# Fitting a minibinder to ribosomal protein uL18

The surface covered by this binder is a stretch of β-sheet bearing aromatic side chains, bordered by a helix and by loops that carry lysines. It belongs to the large ribosomal subunit protein uL18 from the Patescibacteria group. A 68-residue minibinder lays its first two helices across it.

Target sequence: MIKVYKSTQQRRQIAVRAKIRKNSTLPRLSVHRSLKFIYAQIIDDKSGNTLAYAFGKDPVEVGQKIAKLSLDAKIKQVVFDRGPYKYHGRIKKLADSARESGLTL

Starting binder sequence: ERESVRYLKKMVKDVAKRPKKKLVKQLISILKEAIKEIDDPELKRRIRRFLRIVRKIKKQGKPMPVNL

Predicted complex (target, then binder):
């Protein structure tokens, strides 16, 4: 087995490891969306603990809530985890609102 | 709306394992809002049960096994 394959596999591994490192040092702002509601959580992946919840129909309001709760817990910076959703619409509005409210993501 | 109830159920399980005071309060507020906004009466009833459980967790103040 010659190592020609490994340059492509190495690129994929490097991308996966970079993504893991980006997420492993900061809490994660995880979002979930249904037809009517949007949910947000601040998760500490090291402990597996949720640090804050927010919920509502309006993504701007949910973004404001989760940012306030995060800052109250002394968490100024998080990694935005959009999950399976594209970065537009309600997901983008939530992220923009959280940034406007003082959270770095 | 059924997906939303599944997500709320996961949150209830999380606070049952680790009933942090702030998180329990936040979840109670979320469950109350969901009861108002969800239309399906069967799903409303499930969320009302979640609310009773989380209130019991708040009163107890320590981890509690739940069967949901």
């Amino acid at each position: 087995m010659i190592k020609v394959y490994k340059s492509t596999q190495q690129r994929r591994q490097i991308a996966v490891r970079a993504k893991i490192r980006k997420n492993s040092t900061l809490p994660r702002l995880s979002v979930h969306r249904s037809l009517k509601f949007i949910y947000a959580q601040i998760i500490d992946d090291k402990s597996g603990n949720t640090l804050a919840y927010a919920f509502g129909k309006d993504p701007v309001e949910v973004g404001q809530k989760i940012a306030k709760l995060s800052l109250d817990a002394k968490i100024k910076q998080v990694v935005f985890d959009r999950g399976p959703y594209k970065y537009h619409g309600r997901i983008k509005k939530l992220a923009d609102s959280a940034r406007e409210s003082g959270l770095t993501l | 709306e059924r997906e939303s109830v599944r997500y709320l159920k996961k949150m209830v399980k999380d606070v049952a394992k680790r009933p942090k005071k702030k998180l329990v309060k936040q979840l109670i507020s979320i469950l109350k809002e969901a009861i108002k906004e969800i239309d399906d009466p069967e799903l409303k009833r499930r969320i009302r049960r979640f609310l009773r459980i989380v209130r019991k967790i708040k009163k107890q103040g320590k981890p509690m096994p739940v069967n949901l």

However believable they look, all structures and binding effects here are computed, not measured. Each mutant is made from the best design so far, called the template, and compared with it. Substitutions are always in the binder, and target residues are identified as such.

## 1. What does Gln26→Leu + Ile30→Lys do?

Predicted binding is greatly reduced. In helix 2, Gln26 hydrogen-bonds to the backbone of target Tyr53, while Ile30 rests against target Tyr53, Ala54 and Phe55. The mutant cannot be placed reliably. Leucine's side chain cannot form that bond, and lysine brings charge to a nonpolar patch, so either could be responsible.

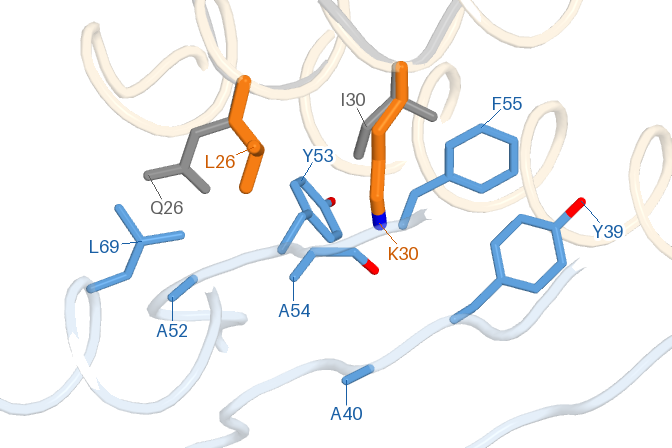
Gln26→Leu + Ile30→Lys overlaid on the template's pose, with old side chains gray, new ones orange and target residues, including Tyr53, Phe55 and Leu69, blue. These views use one predicted model apiece and draw its polar contacts as dashes; a bond that most other predictions lack is treated as absent in the text.

## 2. How does Arg18→Trp fare?

It is predicted to be very harmful. Arg18, in the loop after helix 1, lies against target Asn49 and hydrogen-bonds to it. With tryptophan, no convincing complex emerges, perhaps because a rigid ring cannot replace a flexible polar chain at this edge.

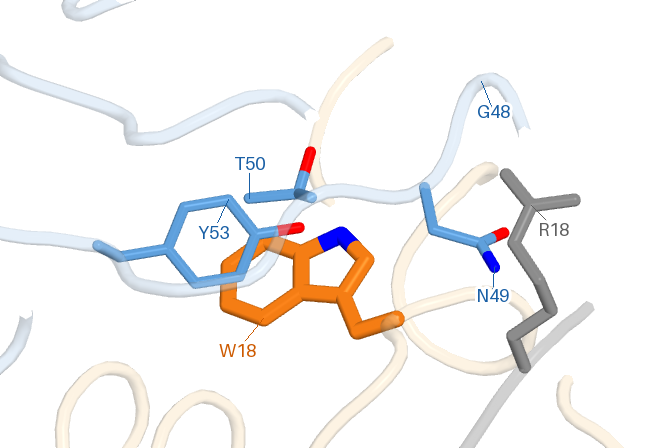
Arg18→Trp overlaid on the template's pose, near target Asn49 and Thr50.

## 3. What follows from Ser4→Ala + Glu37→Leu?

Predicted binding improves, and this mutant becomes the template. In helix 1, Ala4 gives up serine's hydrogen bonds to target Ser34 and Tyr39 but still touches target Phe37. In helix 2, Leu37 stays against target Phe37 and Lys57, losing the salt bridge to that lysine and a backbone hydrogen bond to target Lys36. Nonpolar neighbours may suit the phenylalanine ring better, though neither substitution is tested alone.

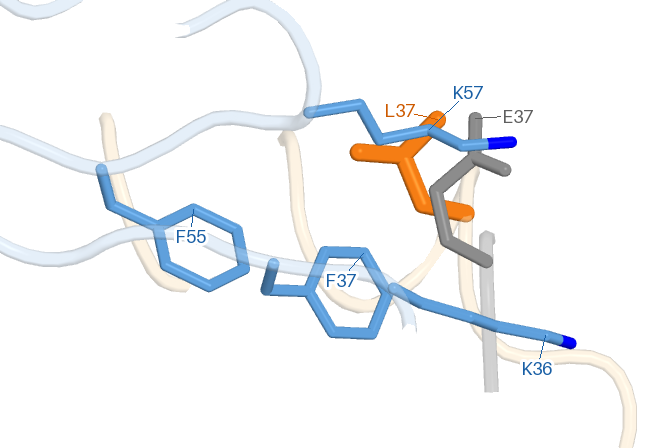
Glu37→Leu beside target Lys36, Phe37, Phe55 and Lys57.

## 4. What is the effect of Asp14→Asn + Lys20→Tyr + Ile38→Val?

The combination is predicted to be harmful. Position 14 in helix 1 loses a glancing contact with target Thr50, and loop position 20 loses one with target Asn49. In another loop, Val38 meets target Phe37 as isoleucine does. These small differences reveal no clear cause.

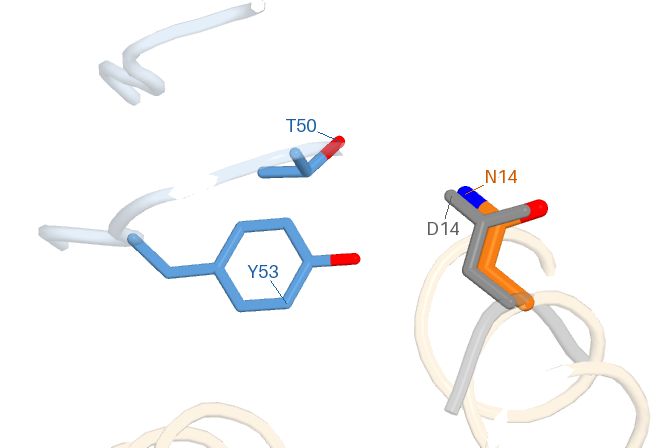
Asp14→Asn with target Thr50 and Tyr53.

## 5. What happens with Val15→Arg?

Predicted binding is reduced. Val15 in helix 1 only grazes target Tyr53, whereas arginine hydrogen-bonds to it. The contacts do not explain the loss, but they show that an added hydrogen bond is no guarantee of a better design.

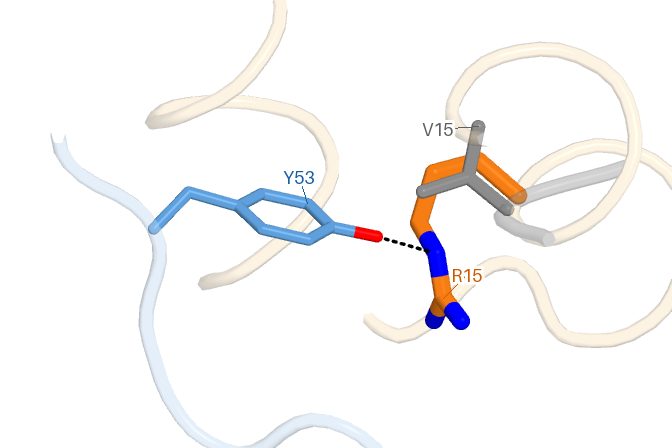
Val15→Arg next to target Tyr53.

## 6. How does the interface respond to Leu23→Tyr?

Predicted binding falls sharply. Leu23 in helix 2 nestles along the target strand from Thr50 to Tyr53, and the mutant finds no dependable position. Tyrosine's larger, flatter side chain probably fits this spot poorly.

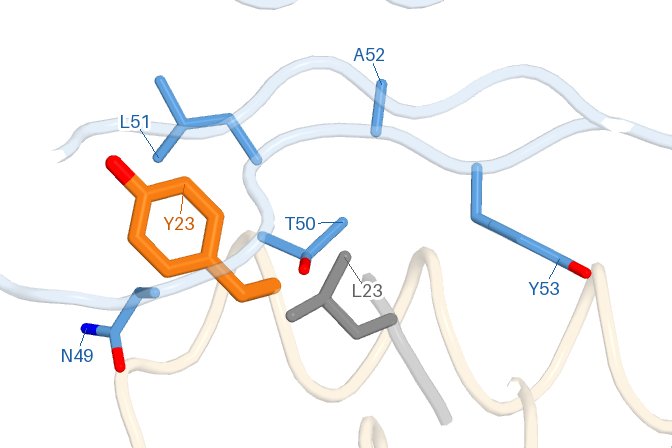
Leu23→Tyr alongside target residues Asn49 to Tyr53.

## 7. What comes of Tyr7→Ala + Ile30→Val?

The pair is predicted to be harmful. Tyr7 in helix 1 lies against target His32 and Tyr39 and hydrogen-bonds to target Gln41; alanine keeps only the contact with target Tyr39. Val30 retains isoleucine's partners, making the missing ring the likelier cause. Elsewhere, however, binder Glu33 loses a salt bridge to target Lys65, while binder Lys22 gains a hydrogen bond to the backbone of target Asp72.

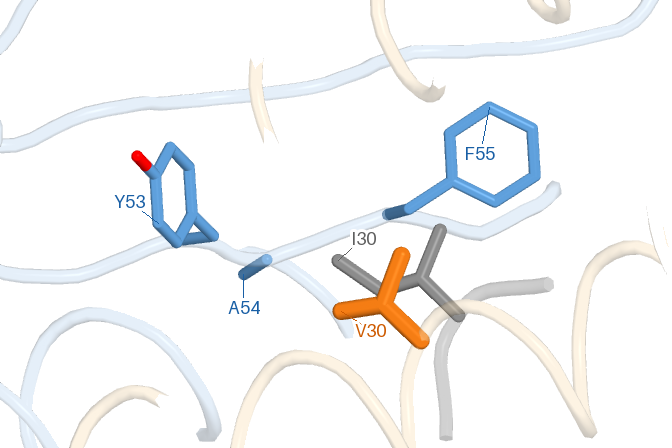
Ile30→Val with target Tyr53, Ala54 and Phe55.

## 8. How does Arg18→Thr + Leu23→Met compare?

Predicted binding is reduced. Met23 covers the same strand residues as leucine, but the short Thr18 loses the hydrogen bond to target Asn49 and scarcely reaches it. That may be the main cost, although binder Ala4 also leaves target Phe37 and binder Tyr7 gains a hydrogen bond to target His32.

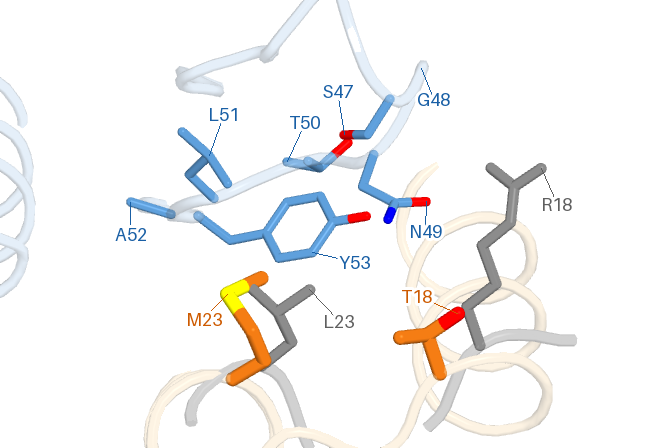
Arg18→Thr + Leu23→Met along target residues Ser47 to Tyr53.

## 9. What does Gln26→Asn do?

It is predicted to be helpful and joins the template. Asparagine keeps the hydrogen bond to the backbone of target Tyr53 and the contact with target Leu69, and now also presses against that tyrosine. The shorter amide seems to fit more snugly, even though binder Leu23 loses touch with target Leu51.

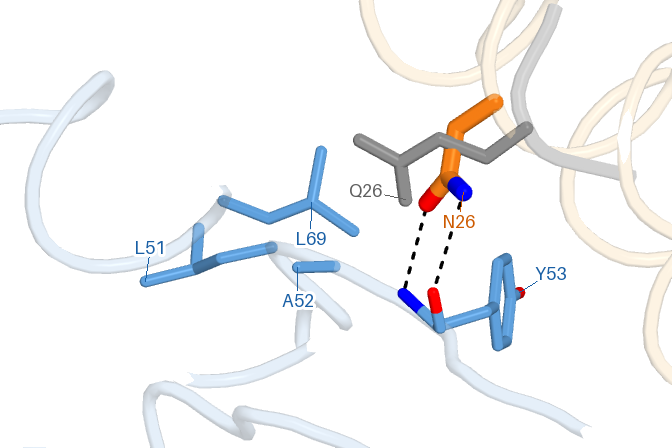
Gln26→Asn among target Leu51, Ala52, Tyr53 and Leu69.

## 10. What happens with Tyr7→Ala + Asp14→Glu + Ile30→Val?

Predicted binding is essentially unchanged, so the template stays. Ala7 again loses target His32 and Gln41, and Val30 loses target Ala54. Glu14, however, keeps aspartate's hydrogen bond to target Tyr53 and adds one to target Thr50, while binder Leu23, Leu27 and Leu37 gain contacts. Gains and losses may cancel.

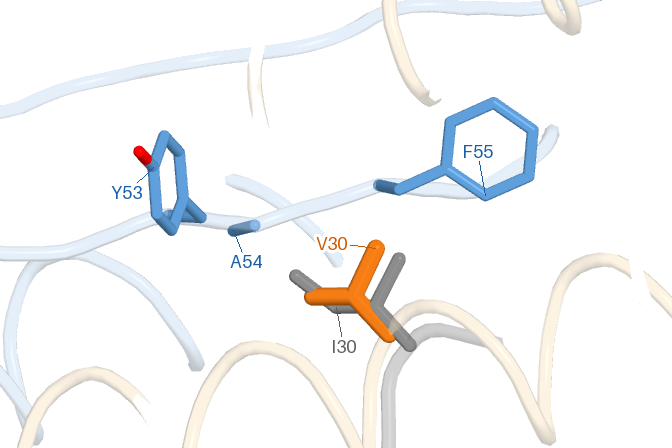
Ile30→Val facing target Tyr53, Ala54 and Phe55.

## 11. How does Ala4→Leu + Leu23→Arg + Asn26→Trp fare?

This mutant is predicted to be very harmful, and its placement is uncertain. In the template, Ala4 sits against target Phe37, Tyr39 and Phe55, Leu23 against target Ala52 and Tyr53, and Asn26 bonds to the strand's backbone. All three side chains grow, so crowding is plausible, as are costs from the new charge and the missing amide.

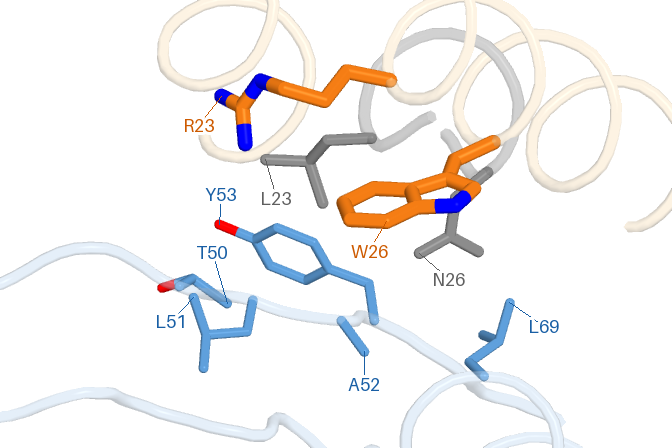
Leu23→Arg + Asn26→Trp near target Ala52, Tyr53 and Leu69.

## 12. What is the effect of Tyr7→Leu + Leu37→His?

Predicted binding is greatly reduced, with no trustworthy model of the complex. Leucine cannot reproduce the hydrogen bond from Tyr7 to target Gln41, and histidine puts a polar ring where Leu37 meets target Phe37 and Lys57. Either change could matter.

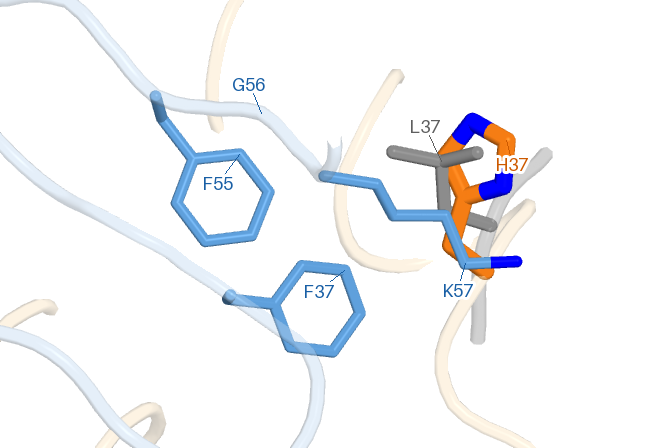
Leu37→His with target Phe37, Phe55, Gly56 and Lys57.

## 13. What follows from Glu1→Trp + Glu33→Asp?

Together they are predicted to be very harmful. The N-terminal Glu1 forms a salt bridge with target Lys36, and Glu33 in helix 2 forms one with target Lys65, despite the like charge of nearby target Glu61. The mutant has no clear binding arrangement. Tryptophan removes one charge, and aspartate may hold the other out of reach.

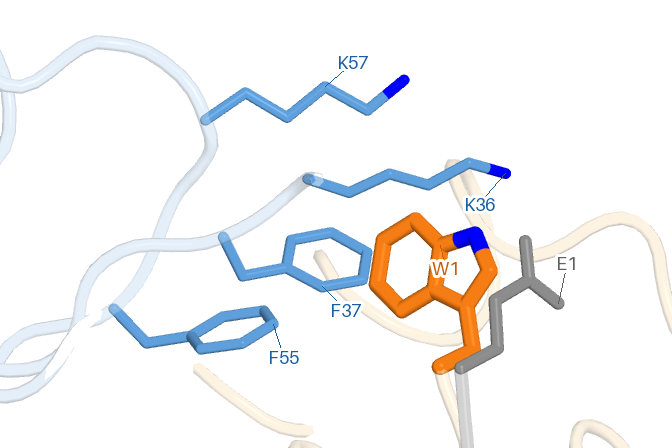
Glu1→Trp overlaid on the template's pose, near target Lys36 and Phe37.

## 14. What comes of Ala4→Met + Tyr7→Ile?

Predicted binding drops steeply, and the mutant cannot be positioned with confidence. Methionine may crowd the target's aromatic rings around Ala4, while isoleucine lacks the ring and hydroxyl that Tyr7 offers target His32, Tyr39 and Gln41. The two effects cannot be separated.

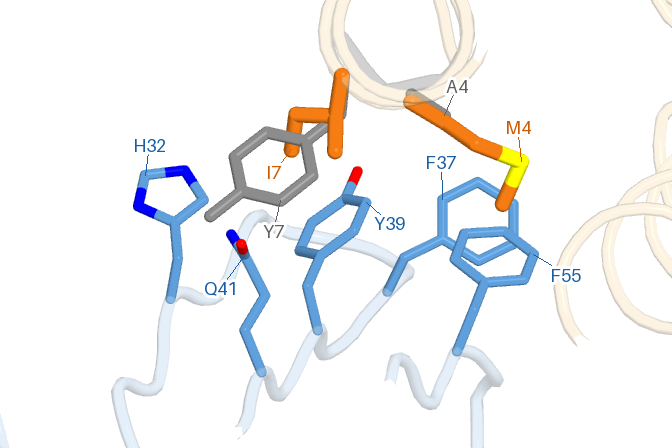
Ala4→Met + Tyr7→Ile overlaid on the template's pose, with target His32, Phe37, Tyr39 and Gln41.

## 15. How does Lys9→Ala + Asp14→Glu + Glu42→Arg compare?

Predicted binding is improved, and all three substitutions enter the template. Positions 9 in helix 1 and 42 in helix 3 make no lasting target contact before or after. Asp14 hydrogen-bonds only to target Tyr53, whereas the longer Glu14 also reaches target Thr50, as in mutant 10. This is a plausible source of the gain, but the other substitutions may contribute.

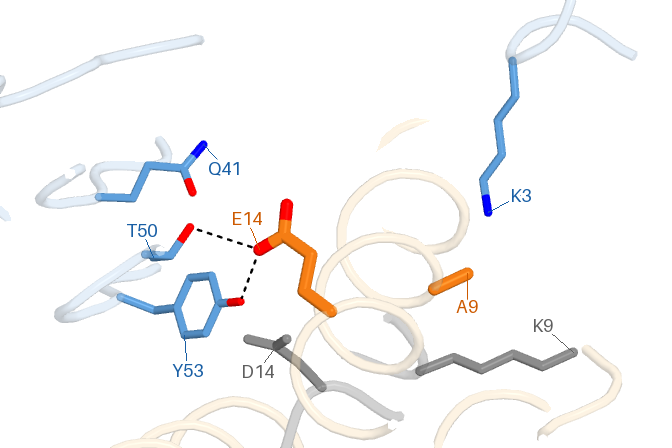
Lys9→Ala + Asp14→Glu, with target Lys3, Gln41, Thr50 and Tyr53.

## 16. What does Lys17→Ala + Val24→Ala + Ile30→Val do?

The set is predicted to be helpful and is carried forward. Positions 17 in helix 1 and 24 in helix 2 remain off the interface. Val30 keeps target Tyr53 and Phe55 but loses target Ala54. Binder Leu23 and Leu27 now touch target Leu51 and Tyr53, respectively, and binder Glu3 hydrogen-bonds to target His32. Smaller side chains may let the helices settle differently, but valine, also present in mutants 7 and 10, cannot take sole credit.

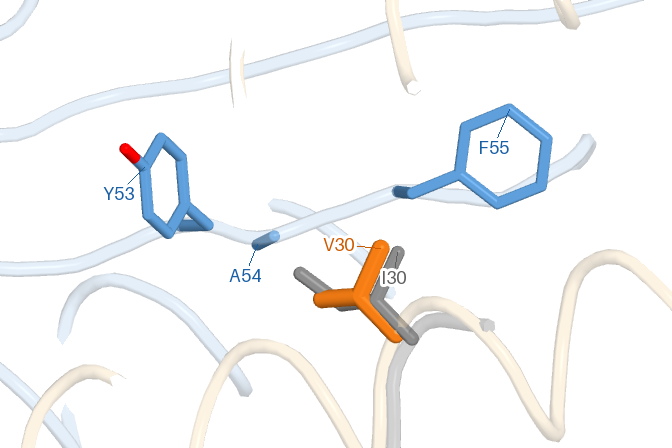
Ile30→Val beside target Tyr53, Ala54 and Phe55.

## 17. What happens with Lys10→Arg + Lys58→Arg + Asn67→His?

These substitutions are predicted to be harmless but bring no clear gain, so the template stays. They lie in helix 1, helix 3 and the C-terminal loop, where neither old nor new side chains engage the target consistently.

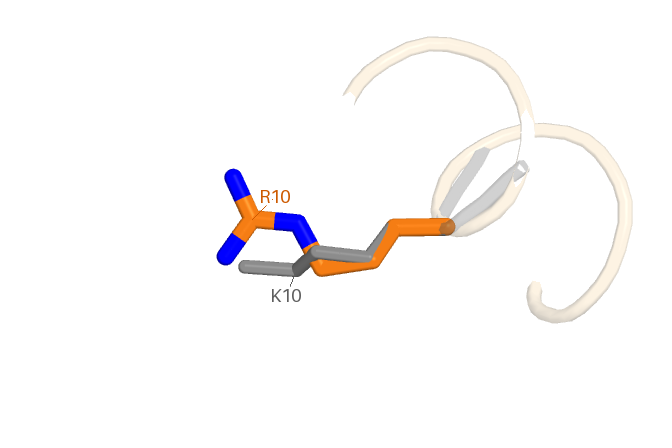
Lys10→Arg, with no target residue near enough to be drawn.

## What this target wants from a binder

The best design is mutant 16, with predicted binding greatly improved over the start. It carries Ser4→Ala + Lys9→Ala + Asp14→Glu + Lys17→Ala + Val24→Ala + Gln26→Asn + Ile30→Val + Glu37→Leu + Glu42→Arg.

Final binder sequence: EREAVRYLAKMVKEVAARPKKKLAKNLISVLKEAIKLIDDPRLKRRIRRFLRIVRKIKKQGKPMPVNL

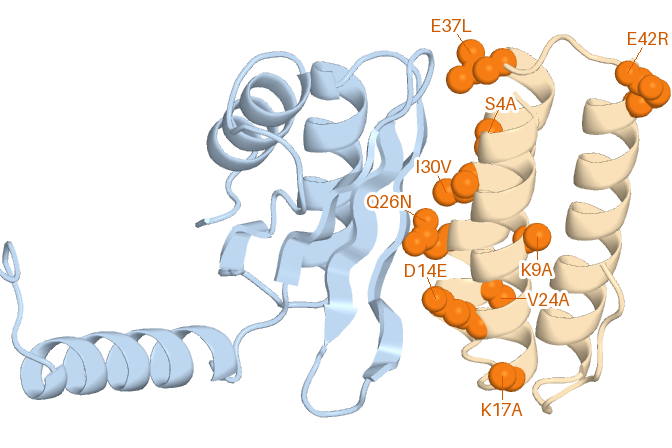
The final complex, with the target pale blue, the binder pale orange and side chains that differ from the start as orange spheres.

The predictions favor modestly sized nonpolar side chains over the target's aromatic surface: binder Ala4, Leu37 and Ile38 around target Phe37, and binder Leu23, Leu27, Val30 and Ala34 across target Tyr53 and Phe55. At position 7 they favor tyrosine, whose ring and hydroxyl both find partners.

They also favor polar groups of suitable reach: a short Asn26 for the backbone of target Tyr53, a longer Glu14 for target Thr50 and Tyr53, and Arg18 for target Asn49. At the rim, binder Glu1 and Asp39 pair with target Lys36, and binder Glu33 with target Lys65.

The clearest things to avoid, judging by single substitutions, are tryptophan at 18, tyrosine at 23 and arginine at 15. Combined substitutions also argue, less directly, against bulk at 4, losing the amide at 26, charge at 30 and disturbing the acidic residues at 1 and 33.